User: The target is the peptidase M22 glycoprotease from Clostridia, and the site is a helical patch on its surface.

Target sequence: MRILAVDTSTNVASAAILEDEVIIGEYNCNRGKTHSQRLMPMVQHLMETAGLTVSDIDAFSASIGPGSFTGLRIGVTTIKAMAFAAEKPVISVHTLDALAYNIPFAENLVCPMIDARNNQVFTAIYRFIGGKLERLTEYLGIPVTELADTLRVMDGKITFLGDACSMHKEYFEHELGDRVRIASANTALAKASSVAILAGKAYREGKLESYYDMVPFYLRKSQAERERENRKVKDD

Starting minibinder, 75 residues: GEADKRALEIGAEISRVVIEYGKDKYSDEEINAVVRFAAKVGRENPDLAFVLEDILNDPEDEDFAQYMIEIVGLL

Predicted structure:
């Protein structure tokens, strides 16, 4: 079974190929050109180096969000185009699930955070039991203060990761003290290998989609935050 | 329907853009492959046509022709 996966949901452009249980190649680039300029050369290089053509891929996968509107559009559209041409299924993976899977077997709570501007994050809280990912909350678009309140009433250490981690680290250390852990640099940002692994599990379970059905997941922010943003637009 | 008609128009627009901005950079074979793909998308996949149009019209994507050539060249 071969899966080509991409993640362009944040500033990182990432692509990976899973063959059965092995990631046979992965590219991650968090600098430079736009997603449209970076993604396709990376995919082409992975396929050429692996000696694979599009027809050799059994399913195509993208992280579908939450995340950057423009980034999600490039990744999802690229996967839909490839799957359409190859007449193959697709597998949608939520960005927060893929981020959490960067650190499987984490001891305690895992809290990926994607920047949603204005001291807000897209987030959810996870743990692993026997290597299985368990999501303990809904997917949330909330202020960091509300996330801190949620974590405060939960037990255990918390490993944070995602692109919002560095900008809110000191705040969470102040609010949660020595419970705070930060994922290492090699696991802190979006990785298409995590998308591919989760897609592989879905593939083996028969959870396949038509390429017509893959759409970005746009997470709604809280009502209070939408009202605050509306006031800022009027003041500007 | 109206959505089907719009998808065909998008396929034609993609073709015009790739021909216009790609003719001095890419071979006729590469360009023709994109034209055929865009026409197929317009006939068979209006959803994909609409998301491609969103990329075509994004002011932050500076080289739509290159993007299309690279996708279709892999296929």
């Amino acid at each position: 079974m071969r899966i080509l996966a991409v993640d362009t949901s944040t500033n990182v452009a990432s692509a990976a190929i899973l063959e059965d249980e092995v990631i046979i190649g992965e590219y991650n680039c968090n600098r430079g050109k736009t997603h449209s300029q970076r993604l396709m050369p990376m995919v082409q290089h992975l396929m050429e180096t692996a000696g694979l053509t599009v027809s050799d891929i059994d399913a195509f996968s993208a992280s579908i969000g939450p995340g950057s509107f423009t980034g999600l559009r490039i990744g999802v559209t690229t996967i839909k185009a490839m799957a359409f041409a190859a007449e193959k299924p697709v597998i949608s993976v939520h960005t927060l699930d893929a981020l959490a899977y960067n650190i499987p077997f984490a001891e305690n709570l895992v809290c990926p955070m994607i920047d949603a501007r204005n001291n807000q994050v897209f987030t959810a809280i996870y743990r692993f039991i026997g290597g299985k990912l368990e999501r303990l909350t809904e997917y949330l678009g909330i202020p960091v203060t509300e996330l801190a309140d949620t974590l405060r009433v939960m037990d255990g250490k918390i490993t944070f990761l995602g692109d919002a981690c560095s900008m809110h680290k000191e705040y969470f250390e102040h609010e949660l003290g020595d419970r705070v852990r930060i994922a290492s640099a090699n696991t802190a940002l979006a990785k298409a290998s995590s998308v591919a692994i989760l897609a592989g599990k879905a593939y083996r379970e028969g959870k396949l989609e038509s390429y017509y059905d893959m759409v970005p997941f746009y997470l709604r922010k809280s009502q209070a935050e939408r009202e605050r943003e509306n006031r800022k637009v009027k003041d500007d | 329907g109206e959505a089907d008609k719009r998808a065909l128009e998008i396929g034609a627009e993609i073709s015009r853009v790739v021909i216009e901005y790609g003719k001095d950079k890419y071979s006729d074979e590469e360009i023709n492959a994109v034209v055929r793909f865009a026409a197929k998308v317009g006939r068979e996949n209006p959803d994909l046509a609409f998301v491609l149009e969103d990329i075509l019209n994004d002011p932050e994507d500076e080289d739509f022709a290159q993007y299309m050539i690279e996708i279709v060249g892999l296929l």

How do they meet?

Reply: The structures and binding verdicts here all come from computation, not experiment. Binder helix 2 lies against target F84, helix 3 runs along target R73, I74 and T77, and helix 4 and the tail cover target M40, V54 and M82.

User: The first step is V51S/P59L. Binder V51 in helix 3 rests on target T77, while P59, in a loop, has no steady contact. Does the pair leave predicted affinity intact?

Reply: Predicted affinity actually rises sharply, making this the running best. S51 stays on target T77 and L59 reaches target S36, which binder D61 and Y67 release. Binder N45 gains target Y211, and binder F37 loses target A81. Less bulk at 51 or more reach at 59 could be responsible.

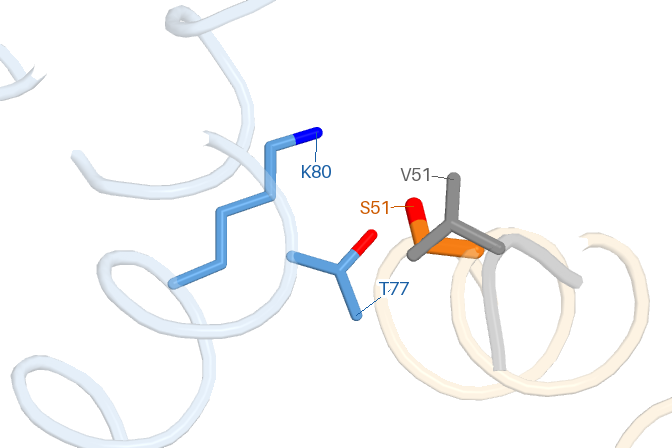
V51S beside target T77 and K80, with the old side chain gray, the new one orange and target residues blue. Each close-up shows one of several predicted models, with close polar atoms joined by dashes; the text counts only contacts that most of the models share.

User: Binder L74 in helix 4 touches target M40, M47, V54 and M82. Could L74G give a tighter modelled hold?

Reply: No, a far looser one is predicted, with no reliable placement of the binder. Glycine probably leaves that hydrophobic patch uncovered and destabilizes the helix.

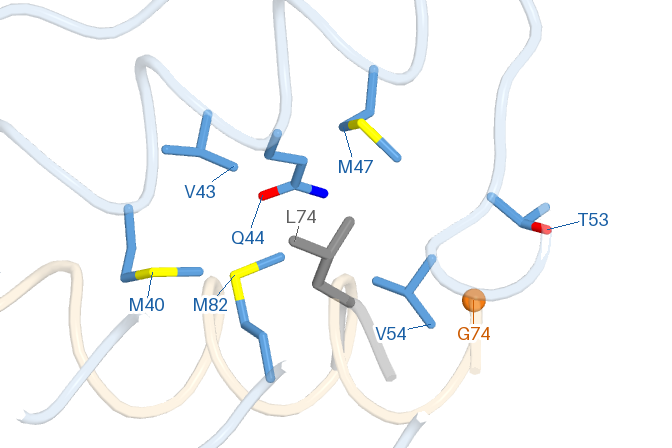
L74G overlaid on the earlier pose, near target M40, M47, V54 and M82.

User: Binder L48 in helix 3 contacts target K80, A81 and F84. Y67 in helix 4 touches target M40 and I74 and hydrogen-bonds to target T78. Is the binder improved by L48E/Y67S?

Reply: It appears not; predicted binding worsens greatly, and no dependable complex emerges. Burying a charge and removing an aromatic ring could each be costly.

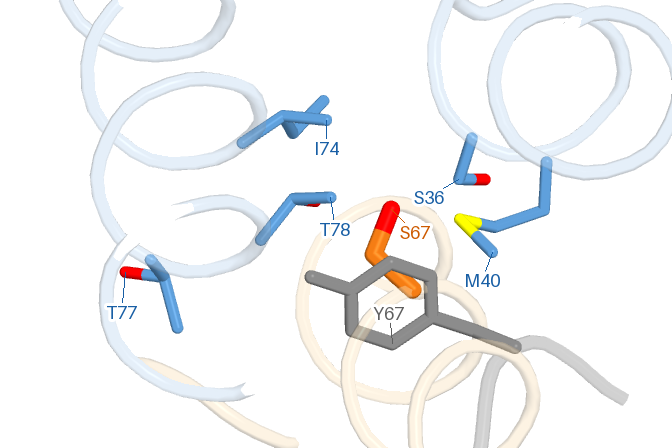
Y67S near target M40, I74 and T78.

User: Binder I55 in helix 3 meets target R73, I74 and T77, and I71 in helix 4 meets target M40. Which is predicted to bind more tightly, I55V/I71L or the running best?

Reply: The I55V/I71L variant, which becomes the running best. V55 keeps target I74 and T77 but leaves R73, L71 adds target A81, and binder S51 gains a backbone hydrogen bond to target T77. Together the mutations may seat the helices more snugly.

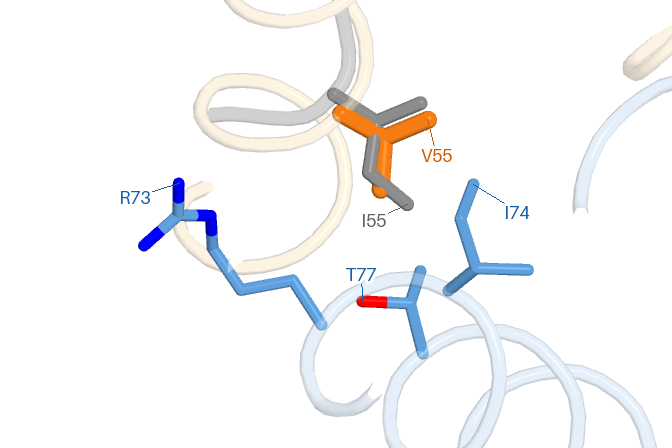
I55V beside target R73, I74 and T77.

User: In helix 4, binder D63 grazes target Q37, and L71 sits on target M40 and A81. Does D63M/L71F weaken or strengthen predicted binding?

Reply: It weakens it greatly. M63 settles against target Q37 and F71 adds target M82, while binder L75 trades target M82 for V54. The ring may crowd its neighbor, though the contacts alone don't explain so large a loss.

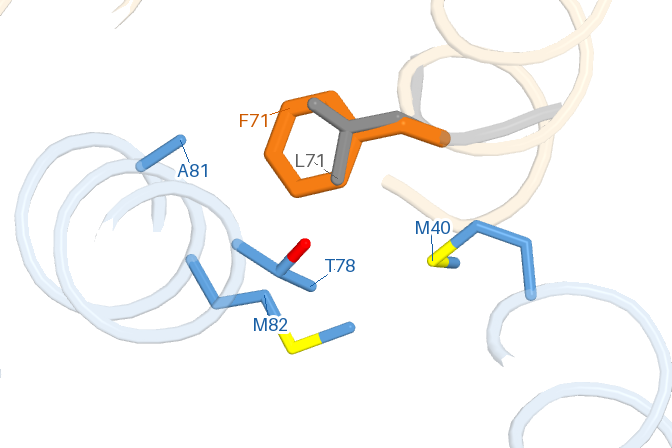
L71F among target M40, T78, A81 and M82.

User: Binder Y67 engages target M40 and T78, and L74 covers the patch around target M47 and M82. Does Y67R/L74K leave computed affinity intact?

Reply: No, computed affinity drops steeply, and the binder's position becomes uncertain. Both replacements are long, but their charged tips probably suit this largely nonpolar surface poorly.

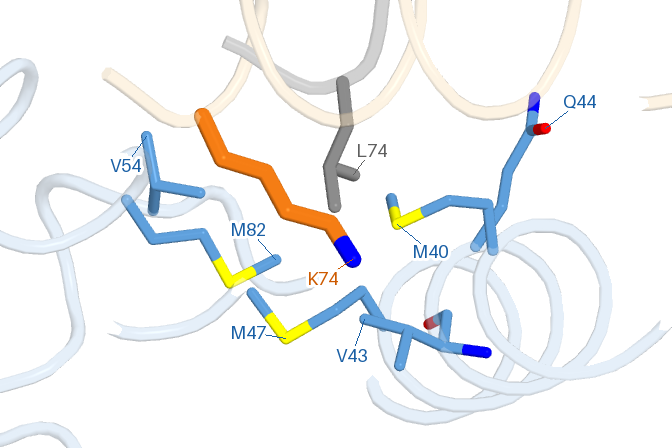
L74K overlaid on the earlier pose, near target M40, M47, V54 and M82.

User: Binder S51 hydrogen-bonds to target K80 and, through backbone, to T77. D54, also in helix 3, leans on target R73. Could S51A/D54G tighten the modelled hold?

Reply: No, the modelled hold stays similar, so the running best stands. A51 still touches target T77 without those hydrogen bonds, and G54 makes a backbone hydrogen bond to target R73. Small size may matter more at 51 than the hydroxyl.

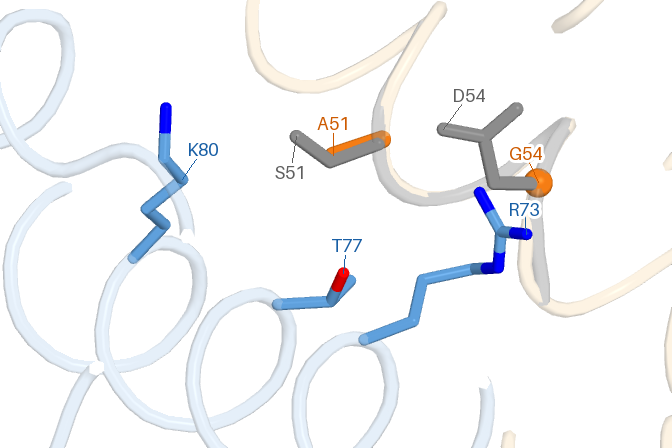
S51A/D54G beside target R73, T77 and K80.

User: Binder E44 in helix 2 lies against target F84. D58 in helix 3 touches target T70 and forms a salt bridge with target R73. Is the binder improved by E44A/D58G?

Reply: It appears not; predicted binding is much worse. Neither new residue keeps a steady contact, and the binder shifts, with its N45, Y67 and E70 losing target Y211, M40 and P41 respectively. The salt bridge, the packing on target F84, or both may hold it in register.

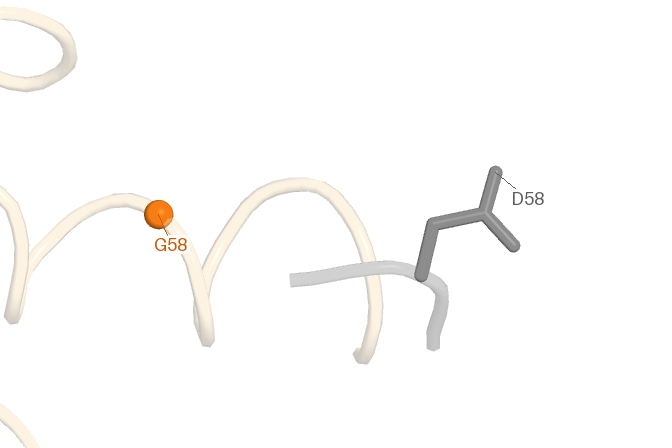
D58G, with the old binder overlaid on the new pose.

User: Binder L71 contacts target M40 and A81, and the terminal L75 contacts target M82 and A85. Which has the tighter predicted binding, L71S/L75K or the running best?

Reply: The running best, by far. The variant finds no convincing docking position, probably because polar side chains cannot replace leucines against these methionines and alanines.

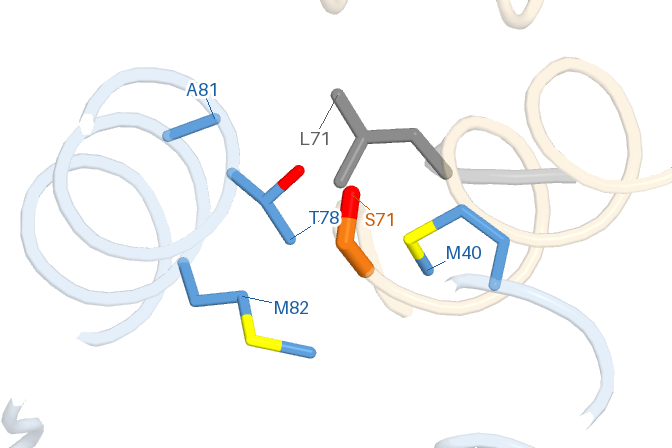
L71S overlaid on the earlier pose, near target M40, A81 and M82.

User: Binder D47 in helix 3 forms a salt bridge with target K80 and touches target Y212, while Y67 engages target M40 and T78. Does D47Y/Y67H weaken or strengthen modelled binding?

Reply: Modelled binding weakens sharply. Y47 keeps target Y212 but loses the salt bridge, H67 retains tyrosine's partners, and binder L71 slips off target A81. The missing charge pair or the smaller ring at 67 may be the cause.

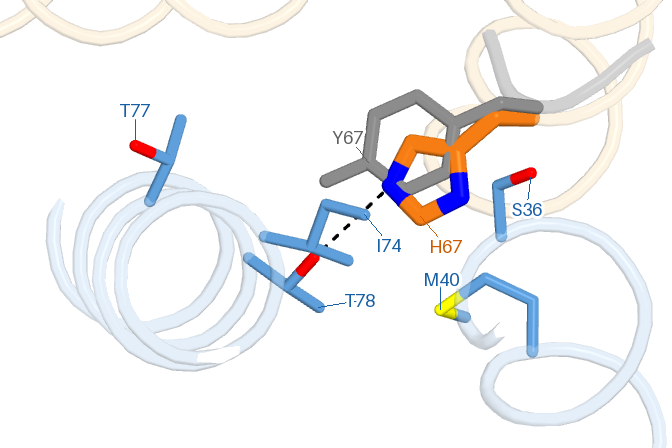
Y67H near target M40, I74 and T78.

User: In the binder's loops, N45 touches target F84 and Y211, and L59 touches target S36. Does N45I/L59I leave expected affinity intact?

Reply: No, expected affinity falls a long way, with no trustworthy pose to inspect. Isoleucine branches close to the backbone, which might strain either loop.

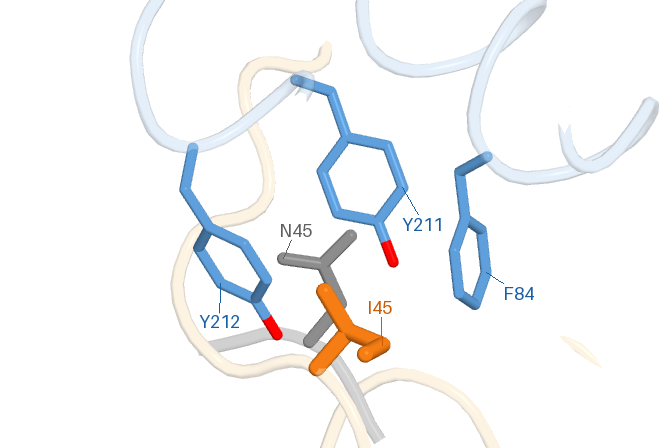
N45I overlaid on the earlier pose, near target F84, Y211 and Y212.

User: Binder L52 in helix 3 rests on target T77, and L71 on target M40 and A81. Could L52Y/L71I give a tighter predicted hold?

Reply: No, the predicted hold is far looser, and the binding mode is unresolved. Earlier designs dock with isoleucine at 71, so tyrosine's bulk at 52 is the likelier problem, though this step doesn't isolate it.

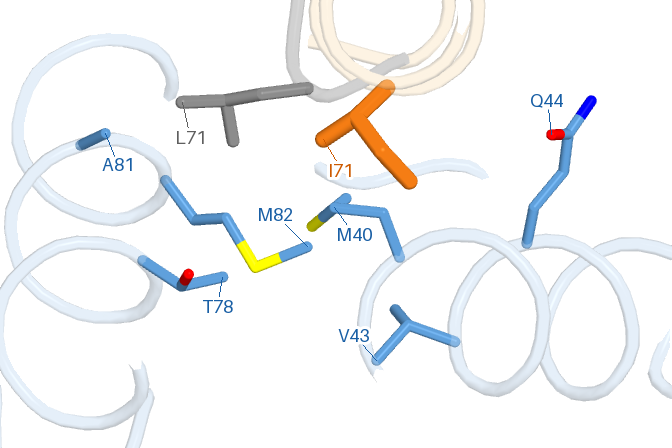
L71I overlaid on the earlier pose, near target M40, A81 and M82.

User: Binder E70 in helix 4 lies on target M40 and P41, and L74 on target M40, M47, V54 and M82. Is the binder improved by E70Y/L74I?

Reply: It appears not; predicted binding hardly changes, and the pair is not kept. Both new residues reach target Q44, while binder I74 gives up target M47 and V54. Binder D63 also hydrogen-bonds to target Q37, so gains and losses may cancel.

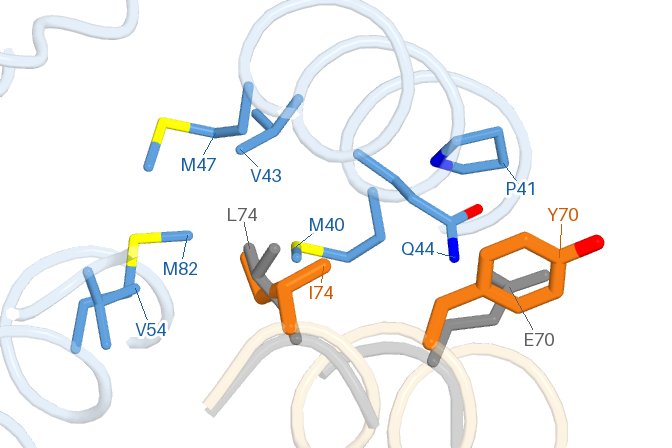
E70Y/L74I near target M40, P41, Q44 and M82.

User: Binder S51 and L52 both contact target T77, and S51 also hydrogen-bonds to target K80. Compare S51T/L52I with the running best: which is modelled to bind more tightly?

Reply: The running best, by a wide margin. T51 touches target T77 but loses serine's hydrogen bonds, and I52 only brushes that threonine. Adjacent beta-branched residues may keep helix 3 from seating closely.

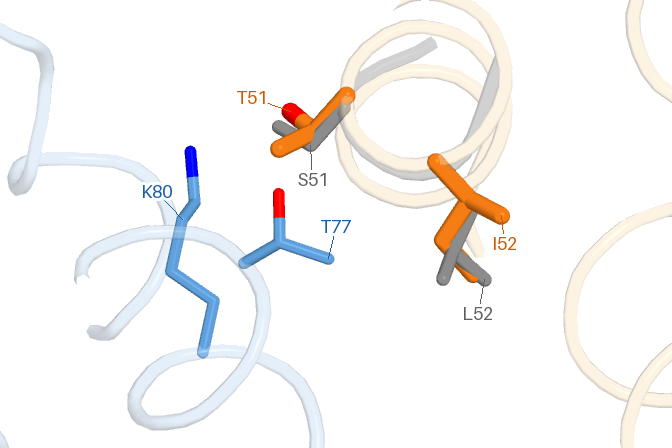
S51T/L52I beside target T77 and K80.

User: Binder L52 meets target T77, and L75 meets target M82 and A85. Does L52N/L75A weaken or strengthen computed binding?

Reply: Computed binding weakens greatly, and the binder cannot be placed with confidence. Both mutations remove hydrophobic bulk, which probably supports the interface and perhaps the binder's own fold.

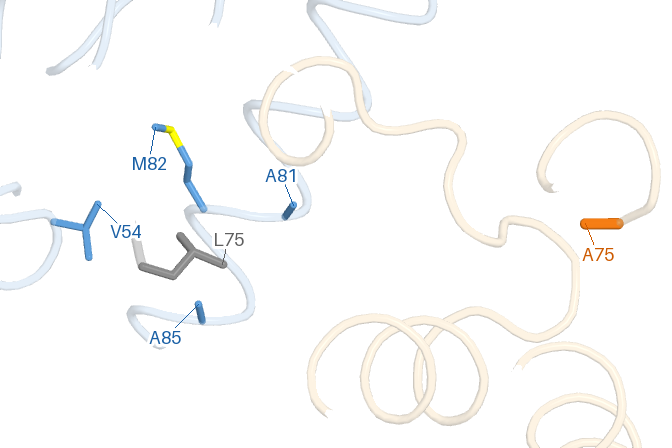
L75A overlaid on the earlier pose, near target V54, M82 and A85.

User: Binder N45 sits against target F84 and Y211. Does N45S leave predicted affinity intact?

Reply: Predicted affinity actually increases, and this becomes the running best. S45 stays on target F84 and now hydrogen-bonds to target Y211. The shorter side chain probably puts its hydroxyl at a suitable distance for that bond.

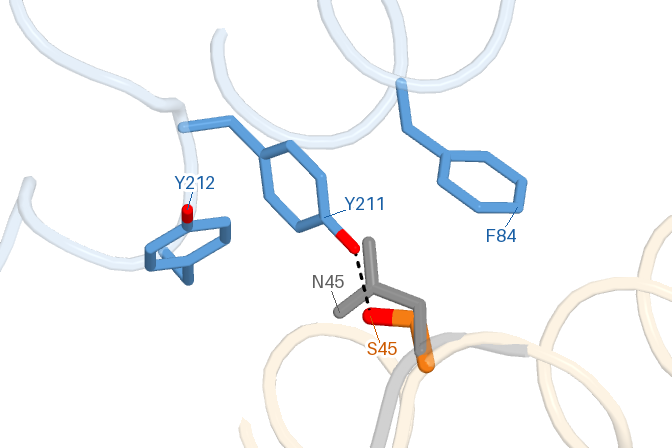
N45S beside target F84, Y211 and Y212.

User: Binder L74 covers target M40, M47, V54 and M82, and L75 touches target V54, M82 and A85. Could L74F/L75P tighten the modelled hold?

Reply: No, the modelled hold is much looser, with no credible bound arrangement. Phenylalanine may be too large for the patch, and proline may distort the end of helix 4.

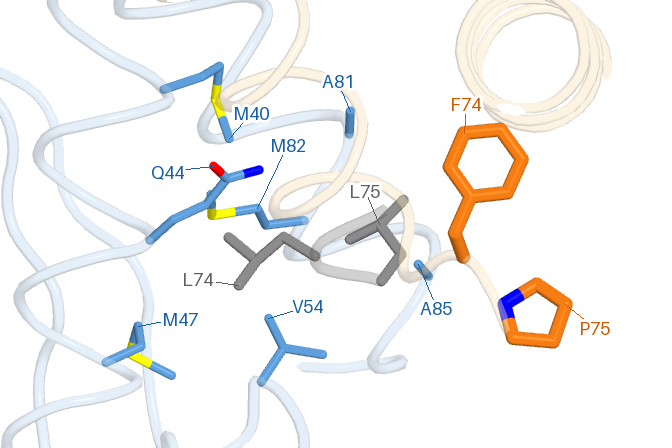
L74F/L75P overlaid on the earlier pose, near target M40, V54, M82 and A85.

User: Which design ranks best overall?

Reply: The one carrying N45S/V51S/I55V/P59L/I71L. Its predicted binding is far better than the start's, and its interface is modelled with confidence.

Its sequence: GEADKRALEIGAEISRVVIEYGKDKYSDEEINAVVRFAAKVGRESPDLAFSLEDVLNDLEDEDFAQYMIELVGLL

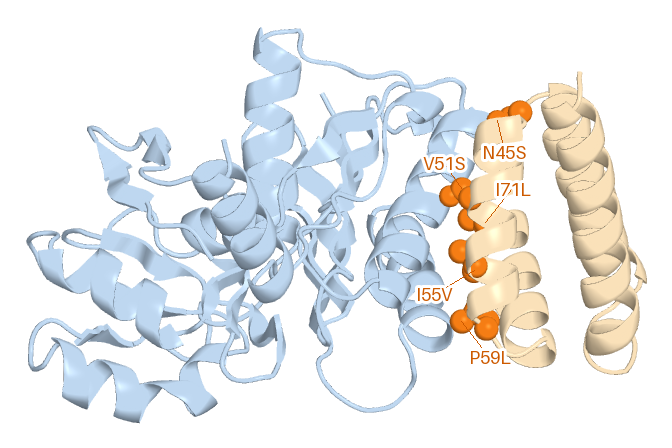
The whole final complex, with the target pale blue, the binder pale orange and side chains that differ from the start as orange spheres.

User: What does this target want from a binder?

Reply: The predictions favor leucines at binder 71, 74 and 75 over the hydrophobic surface around target M40, V54 and M82, with binder Y67 hydrogen-bonding to target T78. In helix 3 they favor L48 against target A81 and F84, and a small unbranched residue at 51 with L52 and V55 along target T77. Around these, they favor binder S45 bonding to target Y211, binder E44 against target F84, and aspartates at 47 and 58 pairing with target K80 and R73.

Binder 54 and 70 look more tolerant, and isoleucine at 74 passes alongside Y70. The predictions disfavor charges or truncations at the hydrophobic positions, aromatic rings at 52, 71 or 74, and beta-branching at 45, 51, 52 or 59. Only L74G and N45S are assessed alone, so the other preferences are inferred from paired mutations.